Editing a minibinder against Candida ribosomal protein bS6m

The target is the small ribosomal subunit protein bS6m from Candida: MYYELFAIARITDPLNTAKEATKIASTVGKLILNNRGIIRDITSLGAKPLPQIISKEQERHFQGYHFIIGFDSSPNVQTQLLRTLRRDPRILRSSIMKHDLTHNLNPGTTIEQALRATK

The starting binder has 86 residues: SEFKEELKEMKEKAKALRERAKKVKDEEAKEIVERLLTRLENQIDFFEPIAEDDDDDDEDDKDFVLKLIAQSFKNVVEVMKEYLKQ

Predicted structure:
């Protein structure tokens, strides 16, 4: 099954806005690969204003670091991943979308379309 | 640091691969190879900020990142070898 993780990480260091996102992506990558998954793509969308102010850990957040990870895994690994992300205090938002790619061997098609649209 | 230098080397090698990809004659194959090179460069760019962090807790993450990028690099090379044989 092909999935896309969309996540928004806290920005804890304004001079290194990707600090938490890179650590989160490493944790996600290890979980997926250790459970016989495949990482297809990891794409930064950058630090962006949030559509709504998010309160987490008794702080208000106006920005977050947006990124996407395209991966293949079993449904069980995807569920385990989402539970892990929901418990992570560094993550402001996370969602996983399943994609039917029975005819697409190129794992980044949706990610590439999103990048083209943000031009 | 060693991590920063390794990422820099991988980024330079990816640029060299992109120059070689320009020699692929099949336009559909060239598009596939260039797309894979873009994904490789995106991975390198995504993880570069770890090099700017002096947090000692990052060593396992750095090792993982280097292995992931090396695997992606190997995949691009294997695909290019198939199309450059033409």
């Amino acid at each position: 099954m092909y999935y896309e993780l969309f996540a928004i990480a806290r920005i804890t260091d304004p001079l290194n806005t990707a600090k938490e996102a890179t650590k989160i992506a490493s944790t996600v990558g290890k979980l997926i690969l250790n459970n016989r998954g495949i990482i297809r793509d990891i794409t930064s969308l950058g630090a962006k204003p949030l559509p709504q102010i998010i309160s987490k850990e008794q702080e208000r957040h106006f920005q977050g670091y947006h990124f996407i990870i395209g991966f293949d895994s079993s449904p069980n690994v995807q569920t385990q991943l989402l539970r892990t992300l929901r418990r992570d205090p560094r993550i402001l938002r996370s969602s996983i979308m399943k994609h039917d790619l029975t005819h697409n061997l190129n794992p980044g098609t949706t990610i590439e379309q999103a990048l083209r649209a943000t031009k | 640091s060693e991590f920063k230098e390794e990422l820099k080397e991988m980024k330079e090698k990816a640029k060299a691969l992109r120059e070689r990809a320009k020699k692929v004659k099949d336009e559909e194959a060239k598009e596939i190879v260039e797309r894979l090179l873009t994904r490789l460069e995106n991975q390198i760019d995504f993880f570069e900020p770890i090099a700017e962090d002096d947090d000692d807790d990052d060593e396992d993450d750095k090792d993982f990142v280097l292995k992931l990028i090396a695997q992606s690099f190997k995949n691009v090379v294997e695909v290019m070898k198939e199309y450059l044989k033409q």

The site spans a target helix, carrying Thr22, Lys23, Ala25, Ser26 and Lys30, and the neighboring strand from Ile39 to Ser44. Binder helix 2 lays Phe46 across both and rests Ile50 against target Thr22. An acidic binder loop pairs with target Lys23, and binder helix 3 sets Phe64 farther along the target helix. Every structure and outcome here is computed, so each statement about binding is a prediction that has not been measured. Each design is compared with the baseline, the best design up to that point.

1. Adding P49D to the binder is predicted to make binding tighter. Pro49, in helix 2, lies against target Ala18 and makes a backbone hydrogen bond to target Asn16, whereas Asp49 hydrogen-bonds to target Tyr65. The binder shifts: its Phe46 leaves target Ala21, Thr22 and Ala25 for Tyr65, and its Gln43 and Asp53 gain hydrogen bonds to target Asp41 and Asn16, respectively. The new bonds may explain the gain, as may removing a proline from a helix. This design becomes the baseline.

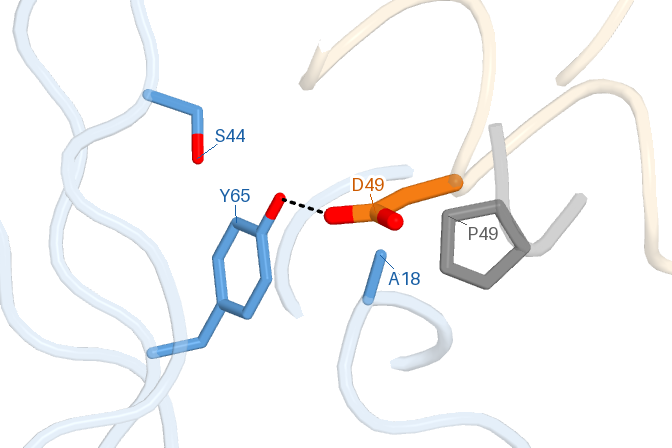
P49D near target Ala18, Ser44 and Tyr65, with the old binder laid onto the new pose, the old side chain gray, the new one orange and target residues blue. The close-ups each come from a single predicted structure, whose polar contacts are dashed; some don't hold up in repeat predictions, and the text doesn't count them.

2. In silico, F46T should lower affinity for the target. Binder Phe46 covers target Ile42, Thr43, Ser44, Tyr65 and Phe67. Threonine reaches only Thr43 and Ser44, and the binder moves, pulling its Ile50 off target Thr22. New hydrogen bonds from binder Thr46 and Arg39 to the target backbone apparently cannot replace the broad ring. The baseline keeps Phe46.

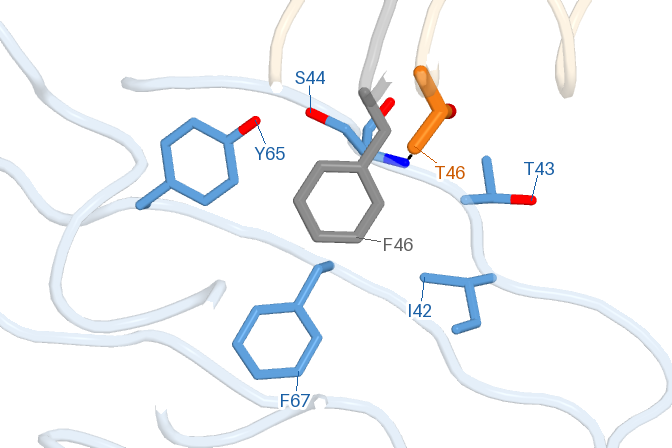
F46T with target Ile42, Thr43, Ser44, Tyr65 and Phe67.

3. D58T is expected to weaken the complex greatly. Asp58, in the binder's loop, forms a salt bridge with target Lys23, which neutral threonine cannot do. The variant has no reliable placement on the target, suggesting that this charge pair helps anchor the loop. Asp58 stays.

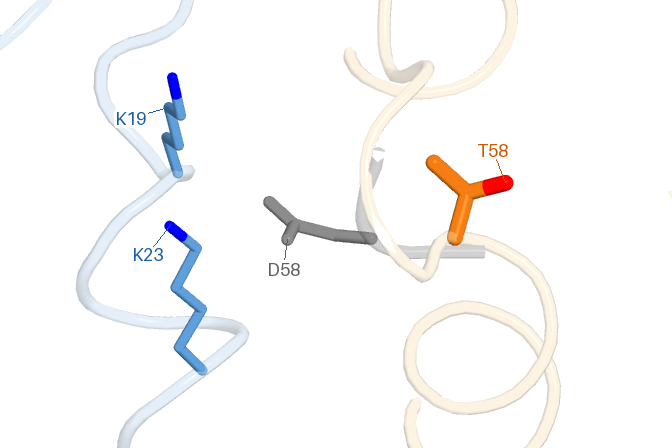
D58T laid onto the earlier pose, beside target Lys19 and Lys23.

4. I'd call I50T a predicted loser for binding, by a wide margin. Binder Ile50 presses against target Thr22, and with threonine the binding arrangement becomes uncertain. Threonine is also branched, but smaller and more polar, so it probably covers this spot poorly. The edit is dropped.

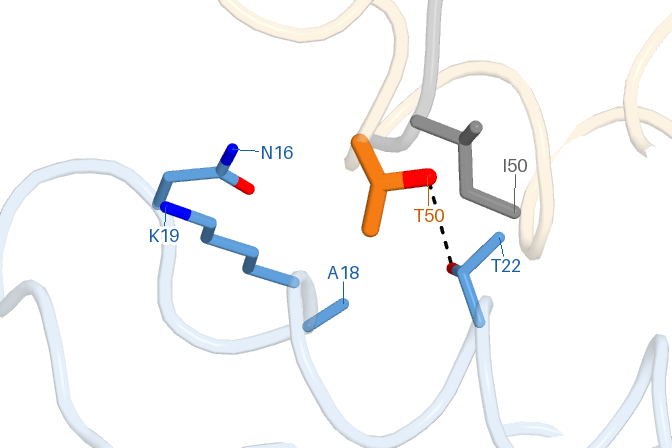
I50T with target Asn16, Ala18, Lys19 and Thr22.

5. The S72T variant is predicted to leave this binder much less able to bind. Ser72, in binder helix 3, hydrogen-bonds to target Asp41. Threonine keeps the hydroxyl and adds only a methyl group, yet no dependable complex emerges. The contacts do not explain so large an effect, and the baseline is unchanged.

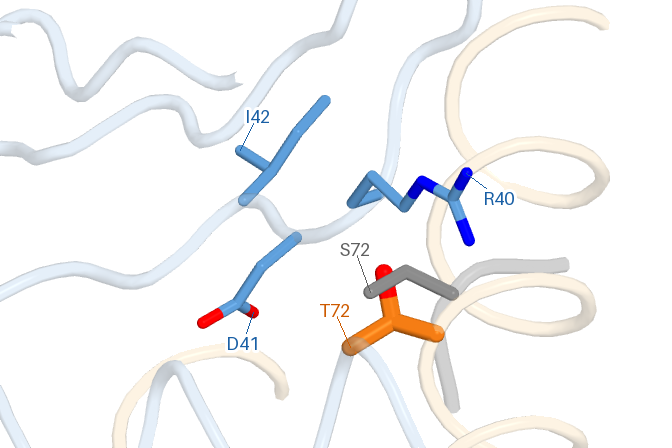
S72T laid onto the earlier pose, beside target Arg40, Asp41 and Ile42.

6. Adding Y83V should make modeled binding far weaker. Tyr83, near the end of binder helix 3, has no lasting contact with the target, yet the valine variant finds no convincing position. The ring may support the binder's own fold, though the contacts cannot show this. Tyr83 stays.

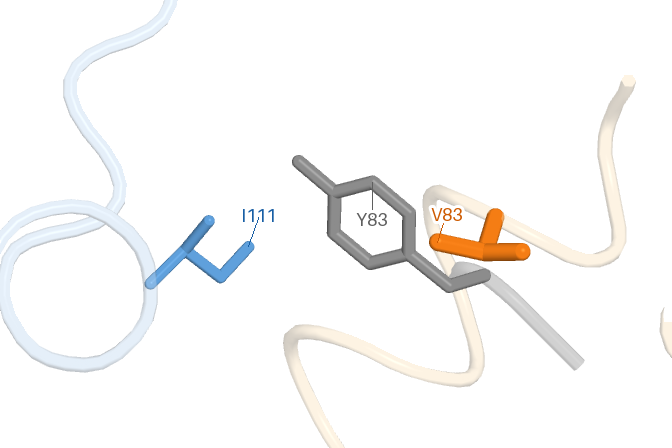
Y83V laid onto the earlier pose, near target Ile111.

7. In silico, L36A should sharply lower affinity. Leu36, in binder helix 2, also makes no consistent target contact, and with alanine the docking is unresolved. Trimming a leucine can leave a cavity between helices, which is one possible indirect cause. The edit is set aside.

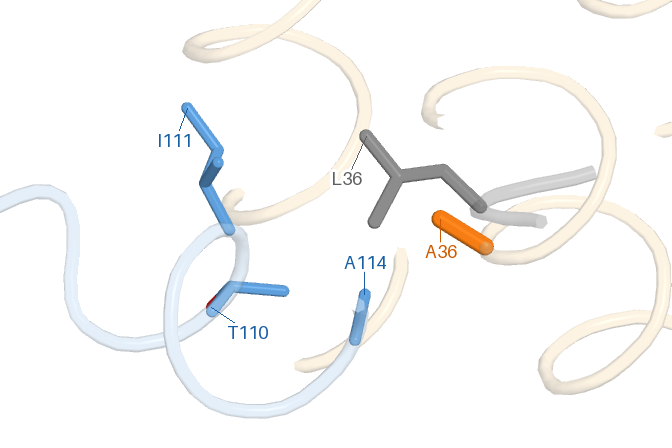
L36A laid onto the earlier pose, near target Thr110, Ile111 and Ala114.

8. Y83R is expected to weaken the complex severely. Binder Tyr83 has no regular target partner to lose, but arginine, like valine, leaves the placement in doubt. Since both a small nonpolar side chain and a long charged one fare badly, the aromatic ring itself may matter. The baseline stands.

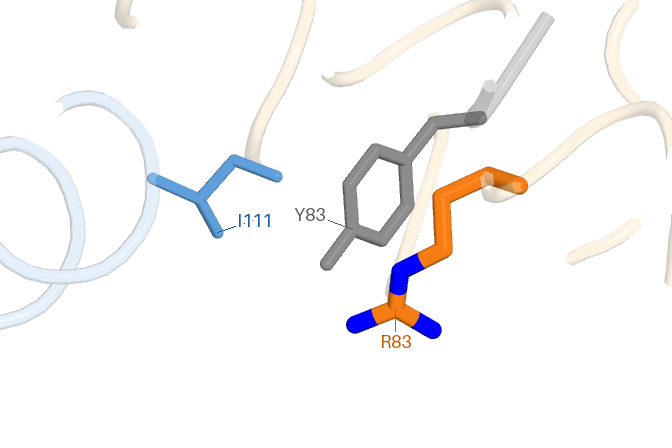
Y83R laid onto the earlier pose, near target Ile111.

9. I'd call L36M/Y83R a heavy loser for predicted binding. Neither original binder residue holds on to the target, and the variant yields no trustworthy complex. Y83R does this alone, so we learn only that methionine at position 36 does not rescue it. Neither edit is kept.

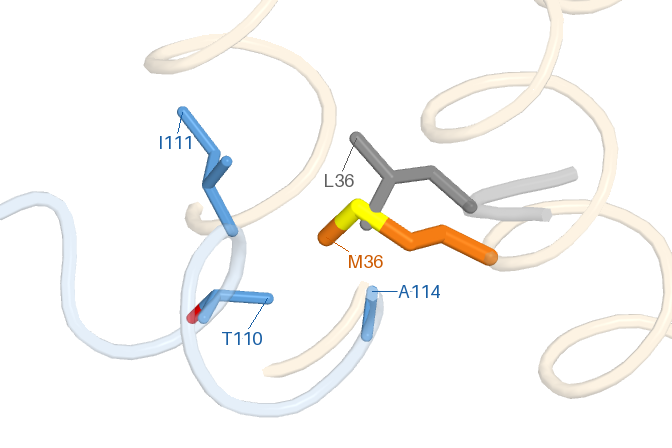
L36M laid onto the earlier pose, near target Thr110, Ile111 and Ala114.

10. The I50M variant is predicted to be far less able to bind. Methionine preserves the nonpolar character of binder Ile50 but is longer, unbranched and more flexible, and no clear binding arrangement survives. Together with I50T, this suggests that the contact with target Thr22 depends on isoleucine's shape as well as its greasiness. Ile50 remains.

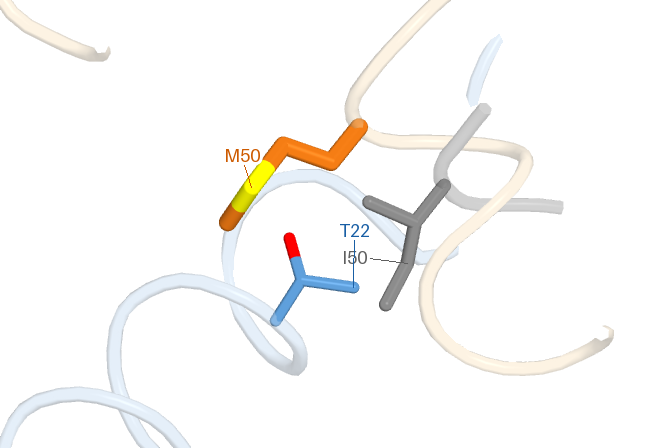
I50M with target Thr22.

11. Adding R39E/Q43N is predicted to make binding much weaker. In binder helix 2, Arg39 forms a salt bridge with target Asp41, and Gln43 hydrogen-bonds to the same residue. Glu39 instead puts a negative charge beside that aspartate, while the shorter Asn43 bonds to the backbone of target Ile42. Repulsion is a plausible cause, but the two edits cannot be separated here. Both are dropped.

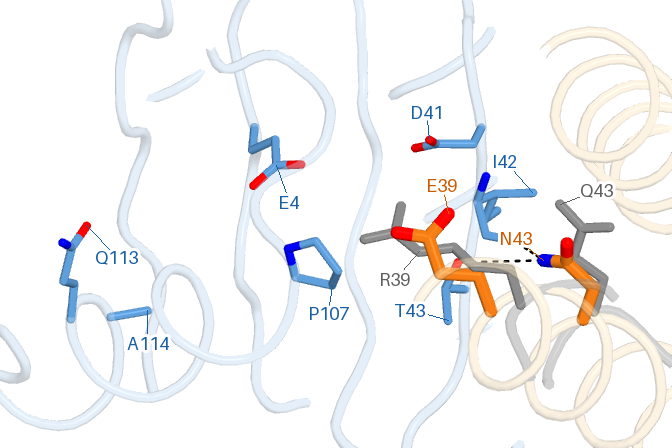
R39E/Q43N with target residues including Asp41, Ile42 and Thr43.

12. In silico, R35I should leave affinity about the same. Arg35, in binder helix 2, has no persistent target contact, and isoleucine only grazes target Pro107 and Gly108. Little seems to be lost or gained at this edge of the site, and the edit is not carried forward.

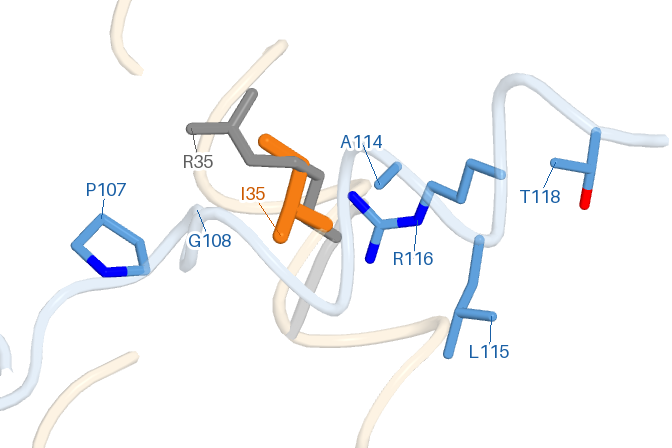
R35I with target residues including Pro107, Gly108 and Ala114.

13. R35L/D55S is expected to strengthen the complex. Binder position 35 has no stable target contact with either side chain. In the binder's loop, Asp55 just brushes target Lys19, and serine gives up even that. The contacts do not explain the gain. Leucine suits helices and serine thins a crowded run of negative charges, but neither edit can be credited alone. Both enter the baseline.

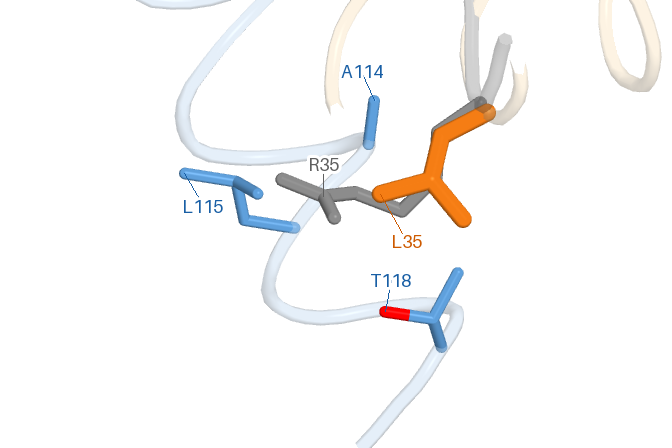
R35L with target Ala114, Leu115 and Thr118.

14. I'd call L35K/F64R a big loser for predicted binding. Binder Leu35 has no firm target contact, but Phe64 lies across target Ser26, Gly29, Lys30 and Leu33. The variant cannot be placed with confidence. A glycine leaves room on a helix surface for a flat ring, whereas arginine would bring positive charge near target Lys30. That makes F64R the likelier cause, though it is not tested alone. The baseline holds.

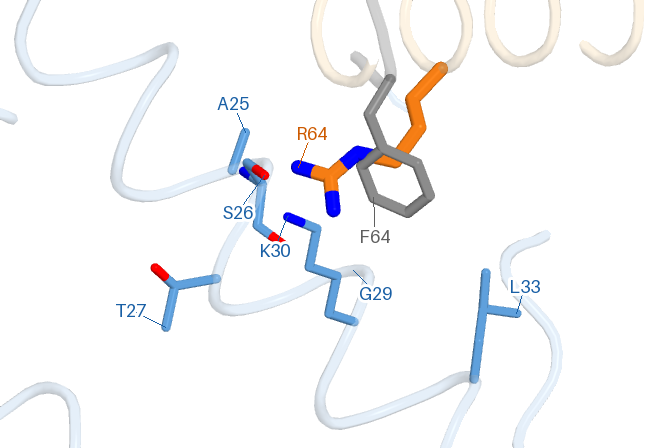
F64R laid onto the earlier pose, near target residues including Ser26, Gly29, Lys30 and Leu33.

15. The V65W/Y83Q variant is predicted to leave this binder far less able to bind. Val65, in binder helix 3, nestles against target Thr22, Ala25 and Ser26, while binder Tyr83 has no steady partner on the target. The variant's docking is uncertain. Tryptophan may be too bulky, but other replacements of Tyr83 fare as badly alone, so either edit could be responsible. Neither is kept.

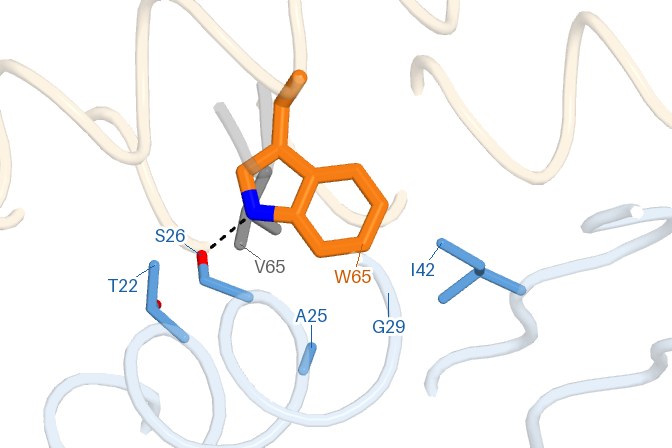
V65W with target Thr22, Ala25, Ser26, Gly29 and Ile42.

16. Adding R39T should make modeled binding far weaker. Binder Arg39 leans on target Asp41 and pairs with its charge, whereas the short, neutral threonine only skims target Asp41 and Thr43. This single edit suggests that losing the salt bridge is costly even without the repulsion seen in design 11. Arg39 stays.

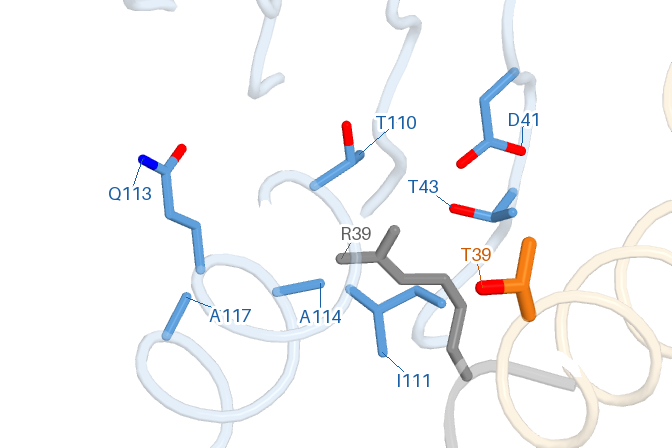
R39T with target residues including Asp41 and Thr43.

17. In silico, Q43R/V65F should greatly lower affinity. Binder Gln43 hydrogen-bonds to target Asp41 and touches target Thr43, and binder Val65 fits against the target helix. With both enlarged, no credible complex forms. A second poor result with an aromatic residue at binder position 65 suggests limited room, but again another edit comes with it. Both are discarded.

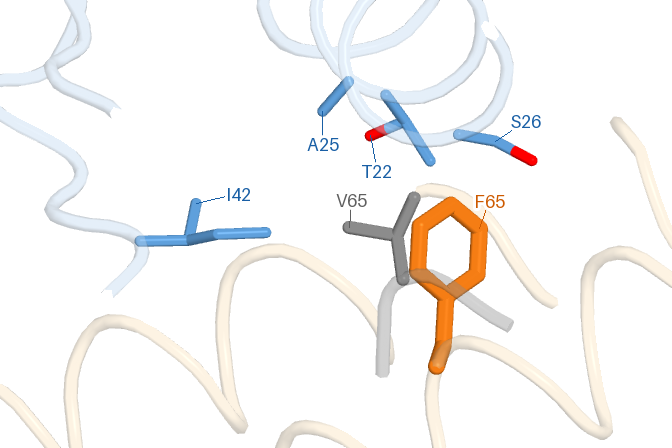
V65F with target Thr22, Ala25, Ser26 and Ile42.

18. S72T, now made on the baseline carrying R35L/D55S, is expected to strengthen the complex. Binder Ser72 hydrogen-bonds to target Asp41 and the backbone of target Ile42. Threonine trades these bonds for broader packing along target Ile39, Arg40 and Asp41. Binder Asn42 gains contact with target Thr43 and a backbone-to-backbone hydrogen bond with target Ser44, and binder Phe46 regains target Ala21. Meanwhile, binder Gln43 loses target Asp41 and Thr43, and binder Phe64 loses target Leu33.

The same edit fares badly in design 5, so its effect appears to depend on the surrounding sequence, for reasons the contacts do not reveal. This design becomes the baseline.

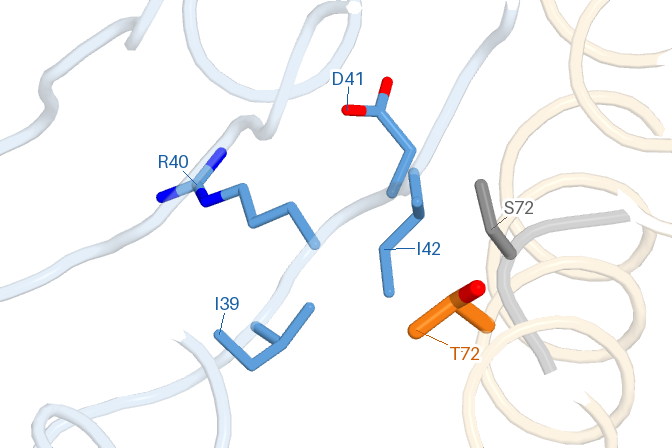
S72T with target Ile39, Arg40, Asp41 and Ile42.

19. I'd call T72H a predicted loser for binding, and by a long way. Binder His72 hydrogen-bonds to target Asp41 and the backbone of target Arg40, but lacks threonine's contact with target Ile39. Binder Asp53 gains a hydrogen bond to target Asn16, while binder Phe46 loses target Ala21. The larger ring may disturb the fit more than the added bonds repay. Thr72 stays.

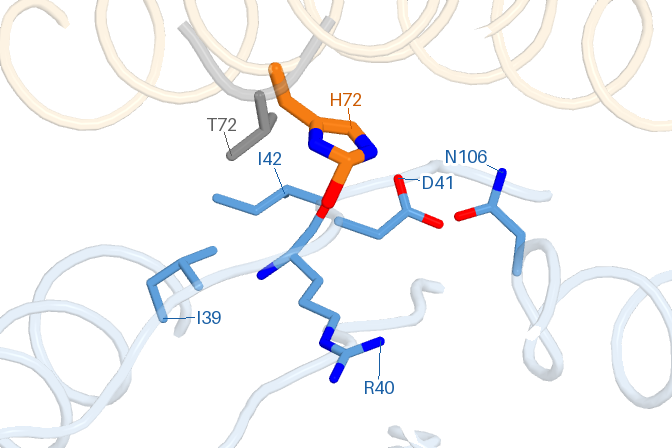
T72H with target Ile39, Arg40, Asp41, Ile42 and Asn106.

Design 18 is the best overall, with a confidently modeled interface and far better predicted binding than the start. It carries R35L/P49D/D55S/S72T: SEFKEELKEMKEKAKALRERAKKVKDEEAKEIVELLLTRLENQIDFFEDIAEDDSDDDEDDKDFVLKLIAQTFKNVVEVMKEYLKQ

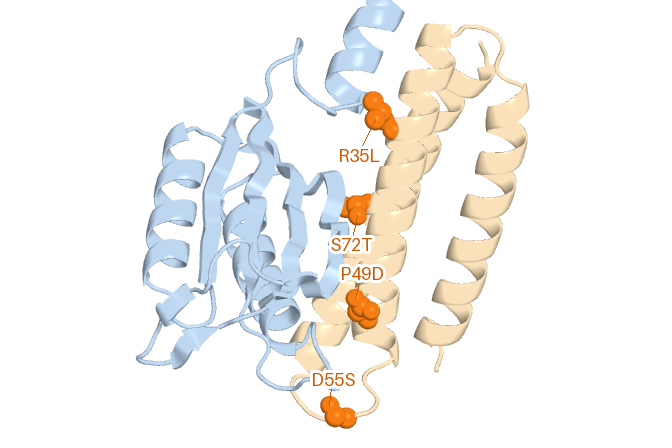
The whole final complex, with the target pale blue, the binder pale orange and the side chains that differ from the start shown as orange spheres.

The predictions favor a binder that grips both the target's helix and its neighboring strand. For packing, they favor a broad aromatic ring at binder position 46, over target Ile42, Tyr65 and Phe67, and isoleucine at position 50, against target Thr22. Binder Phe64 and Val65 cover the target helix and seem worth keeping, although they are changed only alongside other edits. Binder position 72 suits a small side chain against the target strand, with threonine preferred only once R35L/D55S is present.

Around this packing, the predictions favor matched polar partners: binder Arg39 for target Asp41, binder Asp58 for target Lys23, and binder Asp49 for target Tyr65. They disfavor removing either salt bridge or shrinking Phe46, and probably also an acid beside target Asp41 or bulk at binder positions 65 and 72. Binder Leu36 and Tyr83 are best left alone despite having no lasting target contact. Finally, the predictions give no reason to trade close packing for extra hydrogen bonds, since both F46T and T72H add such bonds and are expected to bind less well.